Engineer: The target is a methyltransferase from Thermotogae, possibly a single domain of it. The site spans helices, strands and nearby loops, and the binder is a nanobody, numbered sequentially along its chain.

Target: MGRITHKGIMEVEGNGIPERDKARQQVLARINELTSGDPDVYLSIDALAGELNMMRYELFDILNFLQGEGLVRILSRMSVAIINRD

Starting nanobody: QVQLVETGGGLVQPGGSLRLSCTASGFTVNDYYMNWVRQAPGKGLEWLSLIPPGSDSASYADSVKGRFTISRDNAKNTLYLQMNSLQPDDTAVYFCARPKHIHVIFGGPSHMHWGQGTQVTVSS

The two are predicted to dock like this:
């Protein structure tokens, strides 16, 4: 149920929510740019939300999705880092 | 040119107190996450504390909570670390550090600007 829930969301939402996919891609791209792919760089969730003109809860929903994909790690309620993948 | 200069280190007896200063030039301290980090003899870097831009909502490592207080004086563009109840295990070189990018809280050494450090020695 854990991974299936994340994967099932992707399959159900694919055709109906293009704005959500765009926002997810934008956040990941910005995190990667700011960190240069280095998982030892810790980003401010508040600063990132402000830059992207998002409410904190909107960004946190996106970050939870990206964490479920294994792309970021939420370190605290205030900070996020990229996950190093092969 | 970004510069950070730590002062206020010295020799102090166990149980004593010391206030470190970090004077910044080339940027405004209040615009960045400012950090204190220490390096004990023969050991790696240990993150101690941070203070967010525009806020006094500080964070601390468990090893120093309740004993150390980070603060800043925006008029002097200076960061402080008040250290109370010092113990021999607090002996280290203390650095202030600023991330190179304004959205970064803290990162590995190459992602930070560092001061030269100031020595704190806690000994009888």
């Amino acid at each position: 149920m854990g991974r299936i829930t994340h994967k099932g969301i992707m399959e159900v939402e694919g055709n109906g929510i293009p704005e959500r996919d765009k926002a997810r891609q934008q956040v990941l791209a910005r995190i990667n740019e700011l960190t240069s792919g280095d998982p030892d760089v810790y980003l401010s969730i508040d600063a990132l939300a402000g830059e992207l003109n998002m409410m904190r809860y909107e960004l946190f929903d996106i970050l939870n999705f990206l964490q479920g994909e294994g792309l970021v790690r939420i370190l605290s309620r205030m900070s996020v880092a990229i996950i190093n993948r092969d | 040119q970004v510069q950070l200069v730590e002062t206020g280190g010295g020799l102090v007896q166990p149980g004593g107190s010391l206030r470190l200063s970090c004077t910044a030039s080339g940027f405004t301290v209040n615009d960045y996450y400012m950090n204190w980090v220490r390096q004990a003899p023969g050991k790696g870097l240990e993150w101690l504390s941070l203070i967010p831009p525009g806020s006094d909502s500080a964070s601390y490592a468990d090893s120093v909570k309740g004993r150390f207080t980070i603060s800043r004086d925006n008029a002097k563009n200076t960061l402080y670390l008040q250290m109370n109840s010092l113990q021999p295990d607090d002996t280290a070189v203390y650095f202030c550090a600023r991330p190179k990018h304004i959205h970064v809280i803290f990162g590995g050494p190459s992602h930070m600007h560092w001061g030269q450090g100031t020595q704190v020695t806690v000994s009888s």

Analyst: All structures and binding outcomes here come from computation rather than experiment. At the start, the nanobody's CDR3 loop runs along a target strand, with H103, I105 and F106 making backbone hydrogen bonds to the target's S44 and Y42.

Engineer: Each mutant is built on the running best and compared with it. What does G108S do?

Analyst: It is expected to enhance affinity and becomes the running best. Glycine only grazes target D40, while serine bonds to it backbone to backbone and hydrogen-bonds to target D38, plausibly anchoring CDR3. Meanwhile, the binder's H111 switches its hydrogen bond from D38 to the backbone of target T35.

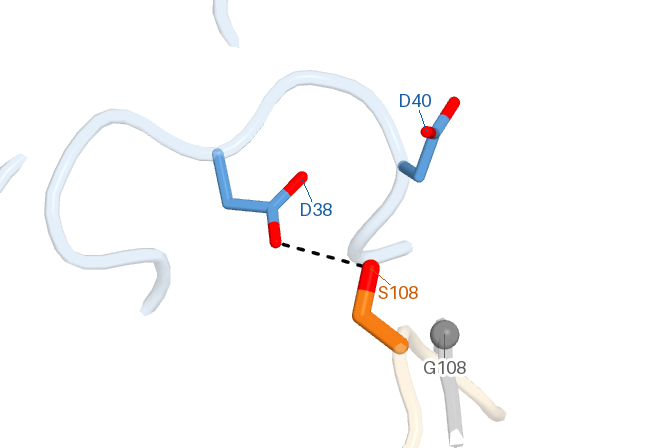
G108S beside target D38 and D40, with the old residue gray, the new one orange and the target's residues blue. The close-ups each come from a single predicted structure, whose polar contacts are dashed; the discussion ignores those that don't recur across predictions.

Engineer: And F106L?

Analyst: Predicted binding is reduced. Leucine keeps the backbone bond to target Y42, so the contacts don't explain the loss.

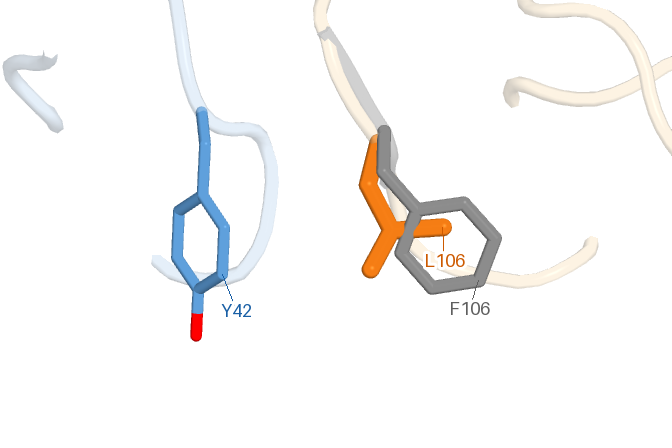
F106L beside target Y42.

Engineer: What about V104E?

Analyst: It is computed to be strongly unfavorable. Valine rests against target V41 and L43, whereas the mutant has no reliable placement. A charge is probably costly on that hydrophobic patch.

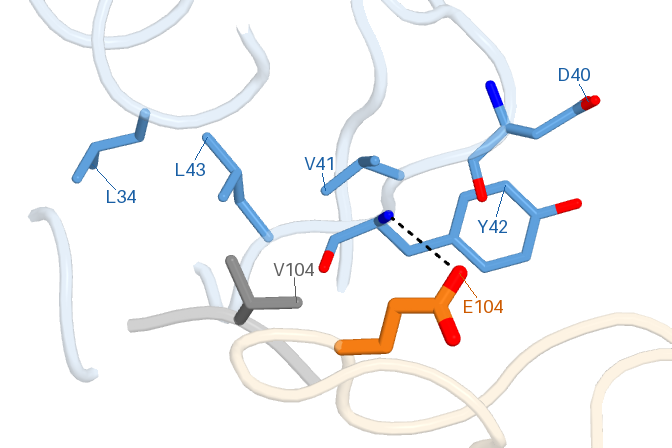
V104E among target L34, V41 and L43.

Engineer: How does H101Q+H111Y fare?

Analyst: It is predicted to bind far worse, with no dependable pose. In the running best, H101 contacts target L34, and H111 lies against target D38 and V41 while bonding to T35. Either mutation could be responsible.

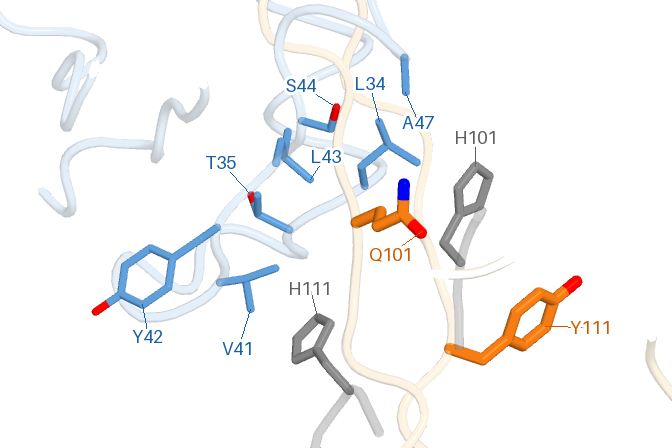
H101Q+H111Y laid onto the earlier design's pose, near target L34, T35 and V41.

Engineer: What happens with H103Y?

Analyst: Predicted binding is essentially unchanged, so histidine stays. Both rings fit against target L34, A47 and E51, and the backbone bond to target S44 persists. The hydrogen bond to E51 disappears, as does binder V104's contact with target L43, suggesting that neither is essential.

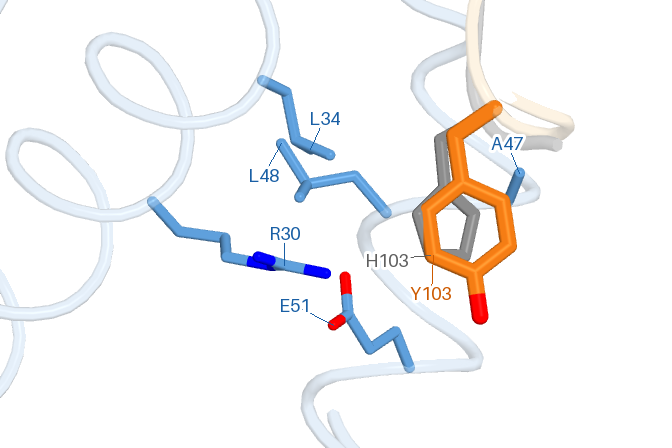
H103Y near target L34, A47 and E51.

Engineer: And G107A?

Analyst: The predicted effect is negative. Glycine skims target D40 and V41, and the alanine mutant's placement is uncertain. The loop may need glycine's flexibility or small size.

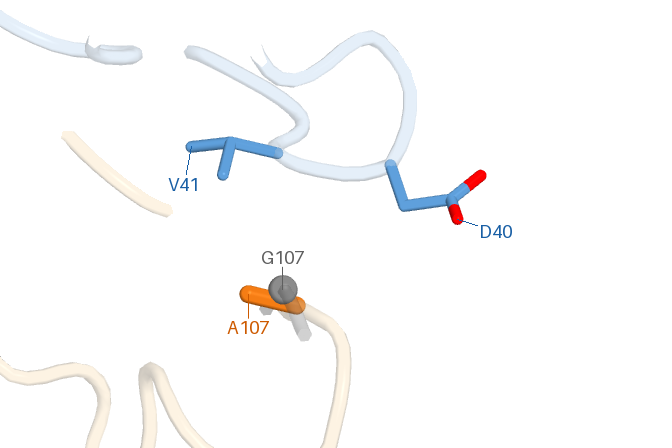
G107A beside target D40 and V41.

Engineer: What does I105F do?

Analyst: It is expected to reduce affinity sharply. Isoleucine nestles against target L43, S44 and S79 while its backbone bonds to Y42. No convincing pose emerges with phenylalanine, whose rigid ring may be too bulky.

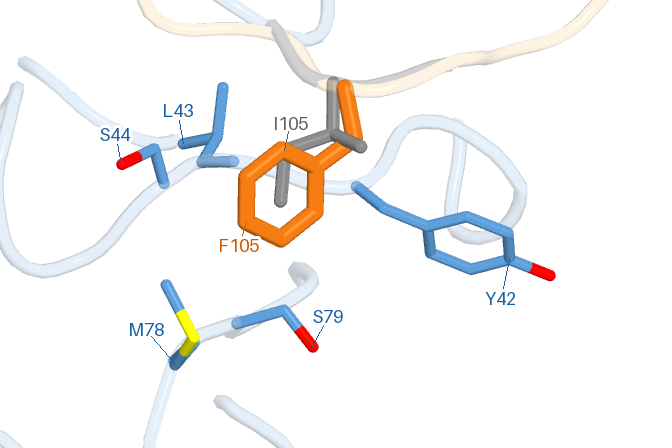
I105F among target Y42, L43, S44 and S79.

Engineer: How about F106N+S108D?

Analyst: Predicted binding is greatly reduced, and the pose is unresolved. The replaced residues bond to target Y42, D38 and D40. Aspartate might be repelled by that acidic loop, but its effect can't be separated from losing phenylalanine.

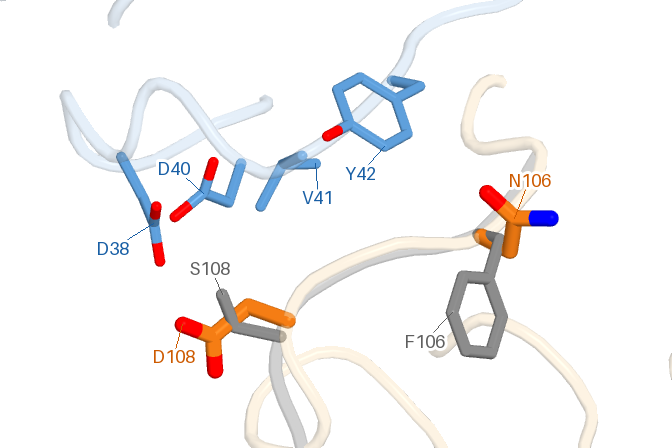
F106N+S108D near target D38, D40 and Y42.

Engineer: And I105L?

Analyst: The predicted effect is about neutral, and isoleucine is kept. Leucine preserves this position's contacts and also reaches target M78, while binder V104 loses contact with target L43. A similarly sized aliphatic side chain apparently fits.

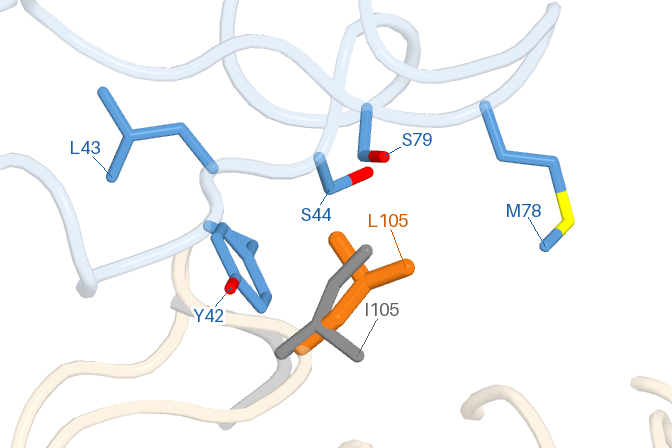
I105L among target L43, S44, M78 and S79.

Engineer: What comes of F106E+S108A?

Analyst: The pair is computed to be highly unfavorable, and the mutant can't be placed reliably. Alanine lacks the hydroxyl that probably bonds to target D38, and glutamate brings charge to the position paired with target Y42. This mutant alone can't apportion the loss.

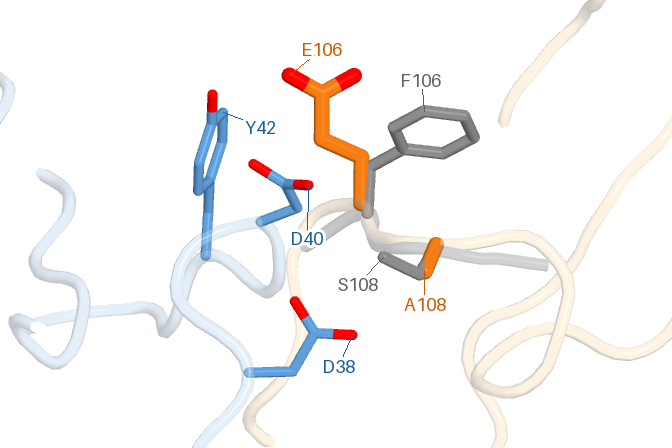
F106E+S108A near target D38, D40 and Y42.

Engineer: What about Y33H+V104I?

Analyst: This mutant is predicted to bind better, and both mutations carry forward. In CDR1, tyrosine leans on target S44 and hydrogen-bonds to it, while histidine hardly reaches it. Isoleucine, like valine, meets target V41 and L43. It may fill that hydrophobic patch more fully, but neither mutation is tested alone.

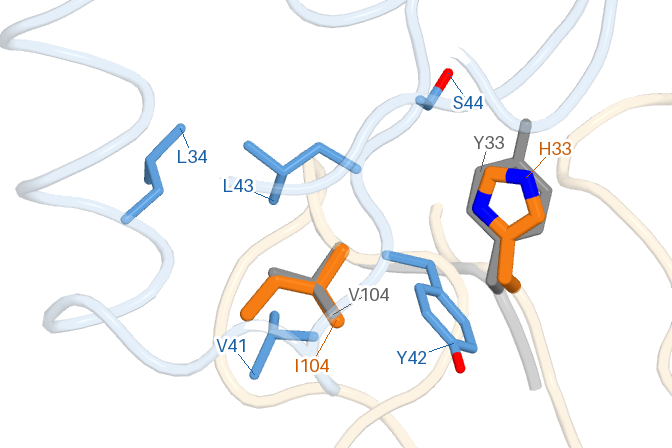
Y33H+V104I near target V41, L43 and S44.

Engineer: And G107R?

Analyst: The predicted effect is strongly negative. Where glycine brushes target D40 and V41, arginine yields no trustworthy pose, despite the acidic residues nearby. As with alanine, limited room or backbone strain may be the reason.

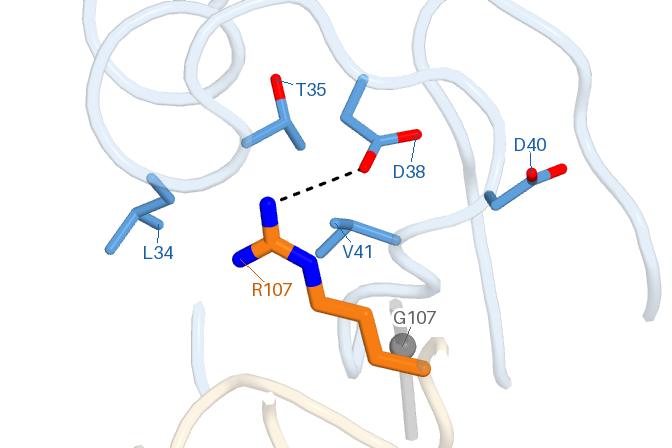
G107R near target D38, D40 and V41.

Engineer: How does H101N fare?

Analyst: Predicted binding is improved, making this the running best. Histidine rests on target L34, while the smaller asparagine scarcely touches it. The contacts offer no clear reason for the gain.

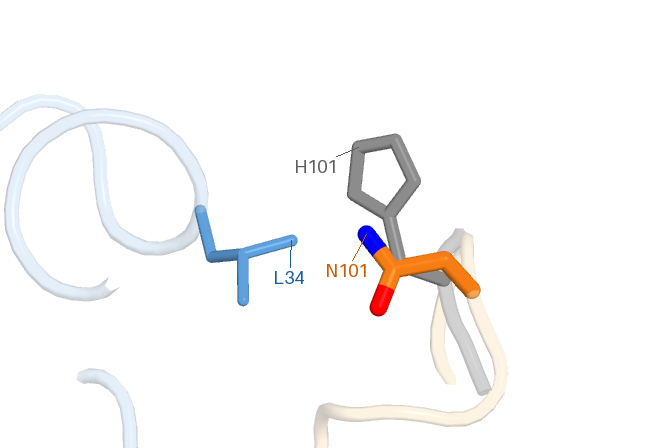
H101N beside target L34.

Engineer: What does I104E+I105V do?

Analyst: It is expected to reduce affinity greatly, and its placement is uncertain. The isoleucines cover the target strand from V41 to S44, plus target S79. The earlier V104E mutant suggests that glutamate could account for the loss, leaving valine's effect unknown.

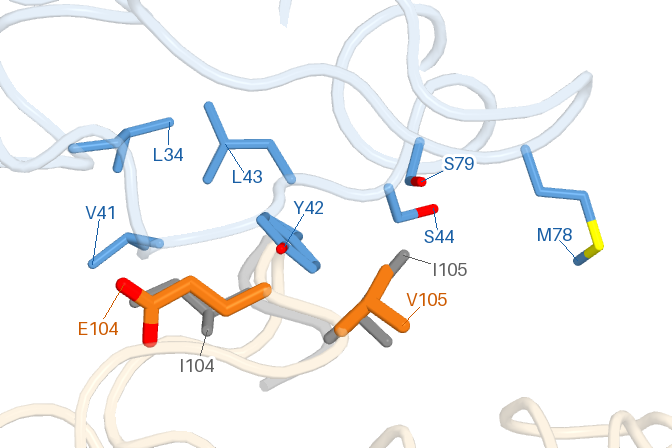
I104E+I105V along target V41, Y42, L43 and S44.

Engineer: And N30S?

Analyst: Predicted binding stays about the same, so asparagine remains. Neither residue makes steady contact with the target from this CDR1 position.

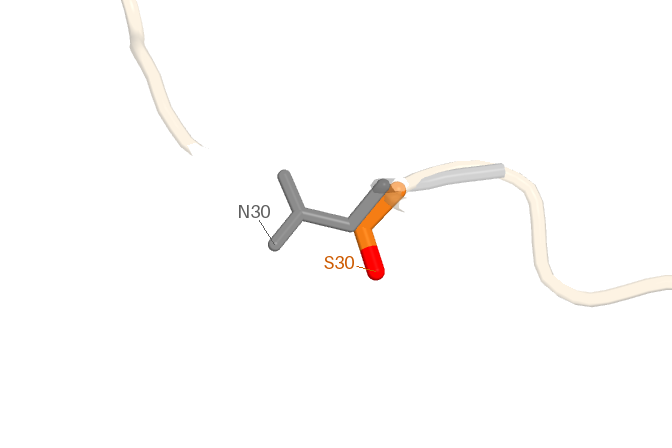
N30S, with no target residue close enough to draw.

Engineer: What about F106E alone?

Analyst: It is predicted to bind much worse. Glutamate keeps the backbone bond to target Y42 and even packs against that residue, so the contacts don't account for the drop. Together with leucine's result, this suggests a preference for the aromatic ring. It also means S108A need not explain the earlier paired loss.

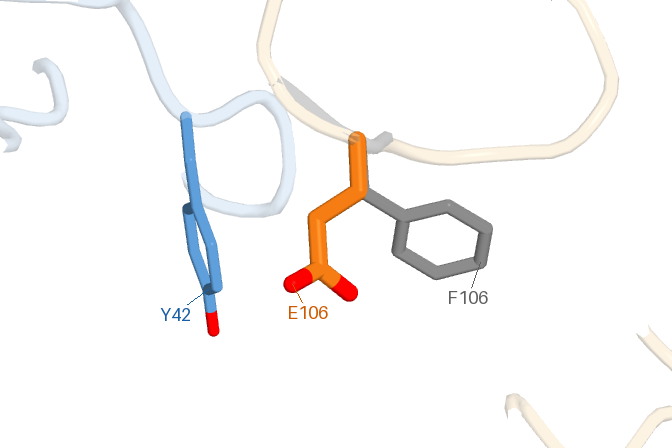
F106E beside target Y42.

Engineer: How about I102A?

Analyst: It is computed to be unfavorable. Both residues only graze target A47, so the contacts give no explanation. Isoleucine might help CDR3 hold its shape.

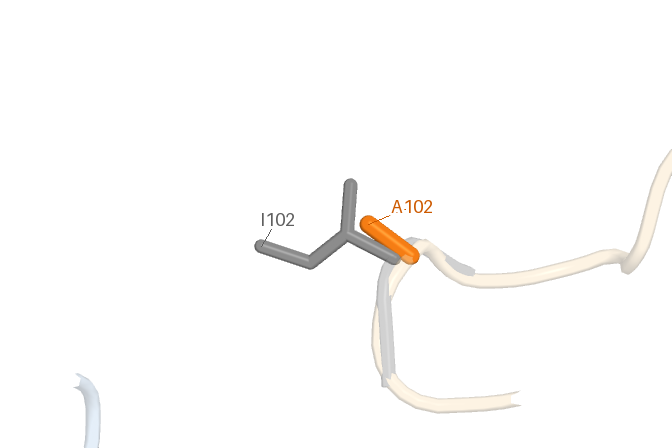
I102A, with no target residue close enough to draw.

Engineer: Which design ranks highest overall?

Analyst: The one carrying Y33H+H101N+V104I+G108S. It is predicted to bind far better than the start, with moderate confidence in its modelled interface.

Its sequence: QVQLVETGGGLVQPGGSLRLSCTASGFTVNDYHMNWVRQAPGKGLEWLSLIPPGSDSASYADSVKGRFTISRDNAKNTLYLQMNSLQPDDTAVYFCARPKNIHIIFGSPSHMHWGQGTQVTVSS

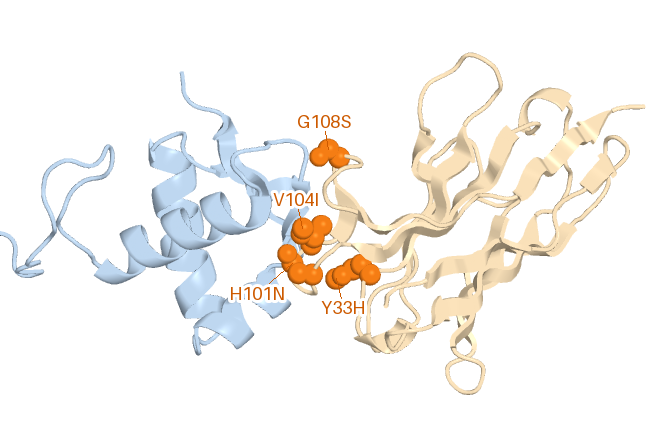
The whole complex, with the target pale blue, the binder pale orange and the side chains of Y33H+H101N+V104I+G108S as orange spheres.

Engineer: What does this target want from a binder?

Analyst: The predictions favor a CDR3 whose backbone pairs with target Y42 and S44 through binder positions 103, 105 and 106. Along that stretch, they favor histidine or tyrosine at 103 against the target's helices, a branched hydrophobic side chain at 104 over target V41, isoleucine or leucine at 105, and phenylalanine at 106. Glycine at 107 then leads into serine at 108, which hydrogen-bonds to target D38, while histidine at 111 bonds to the backbone of target T35. At the edge of the interface, asparagine is preferred to histidine at binder position 101, and isoleucine to alanine at 102.

In the binder, the predictions argue against glutamate at 104 or 106, a bulky ring at 105, and even a small side chain at 107.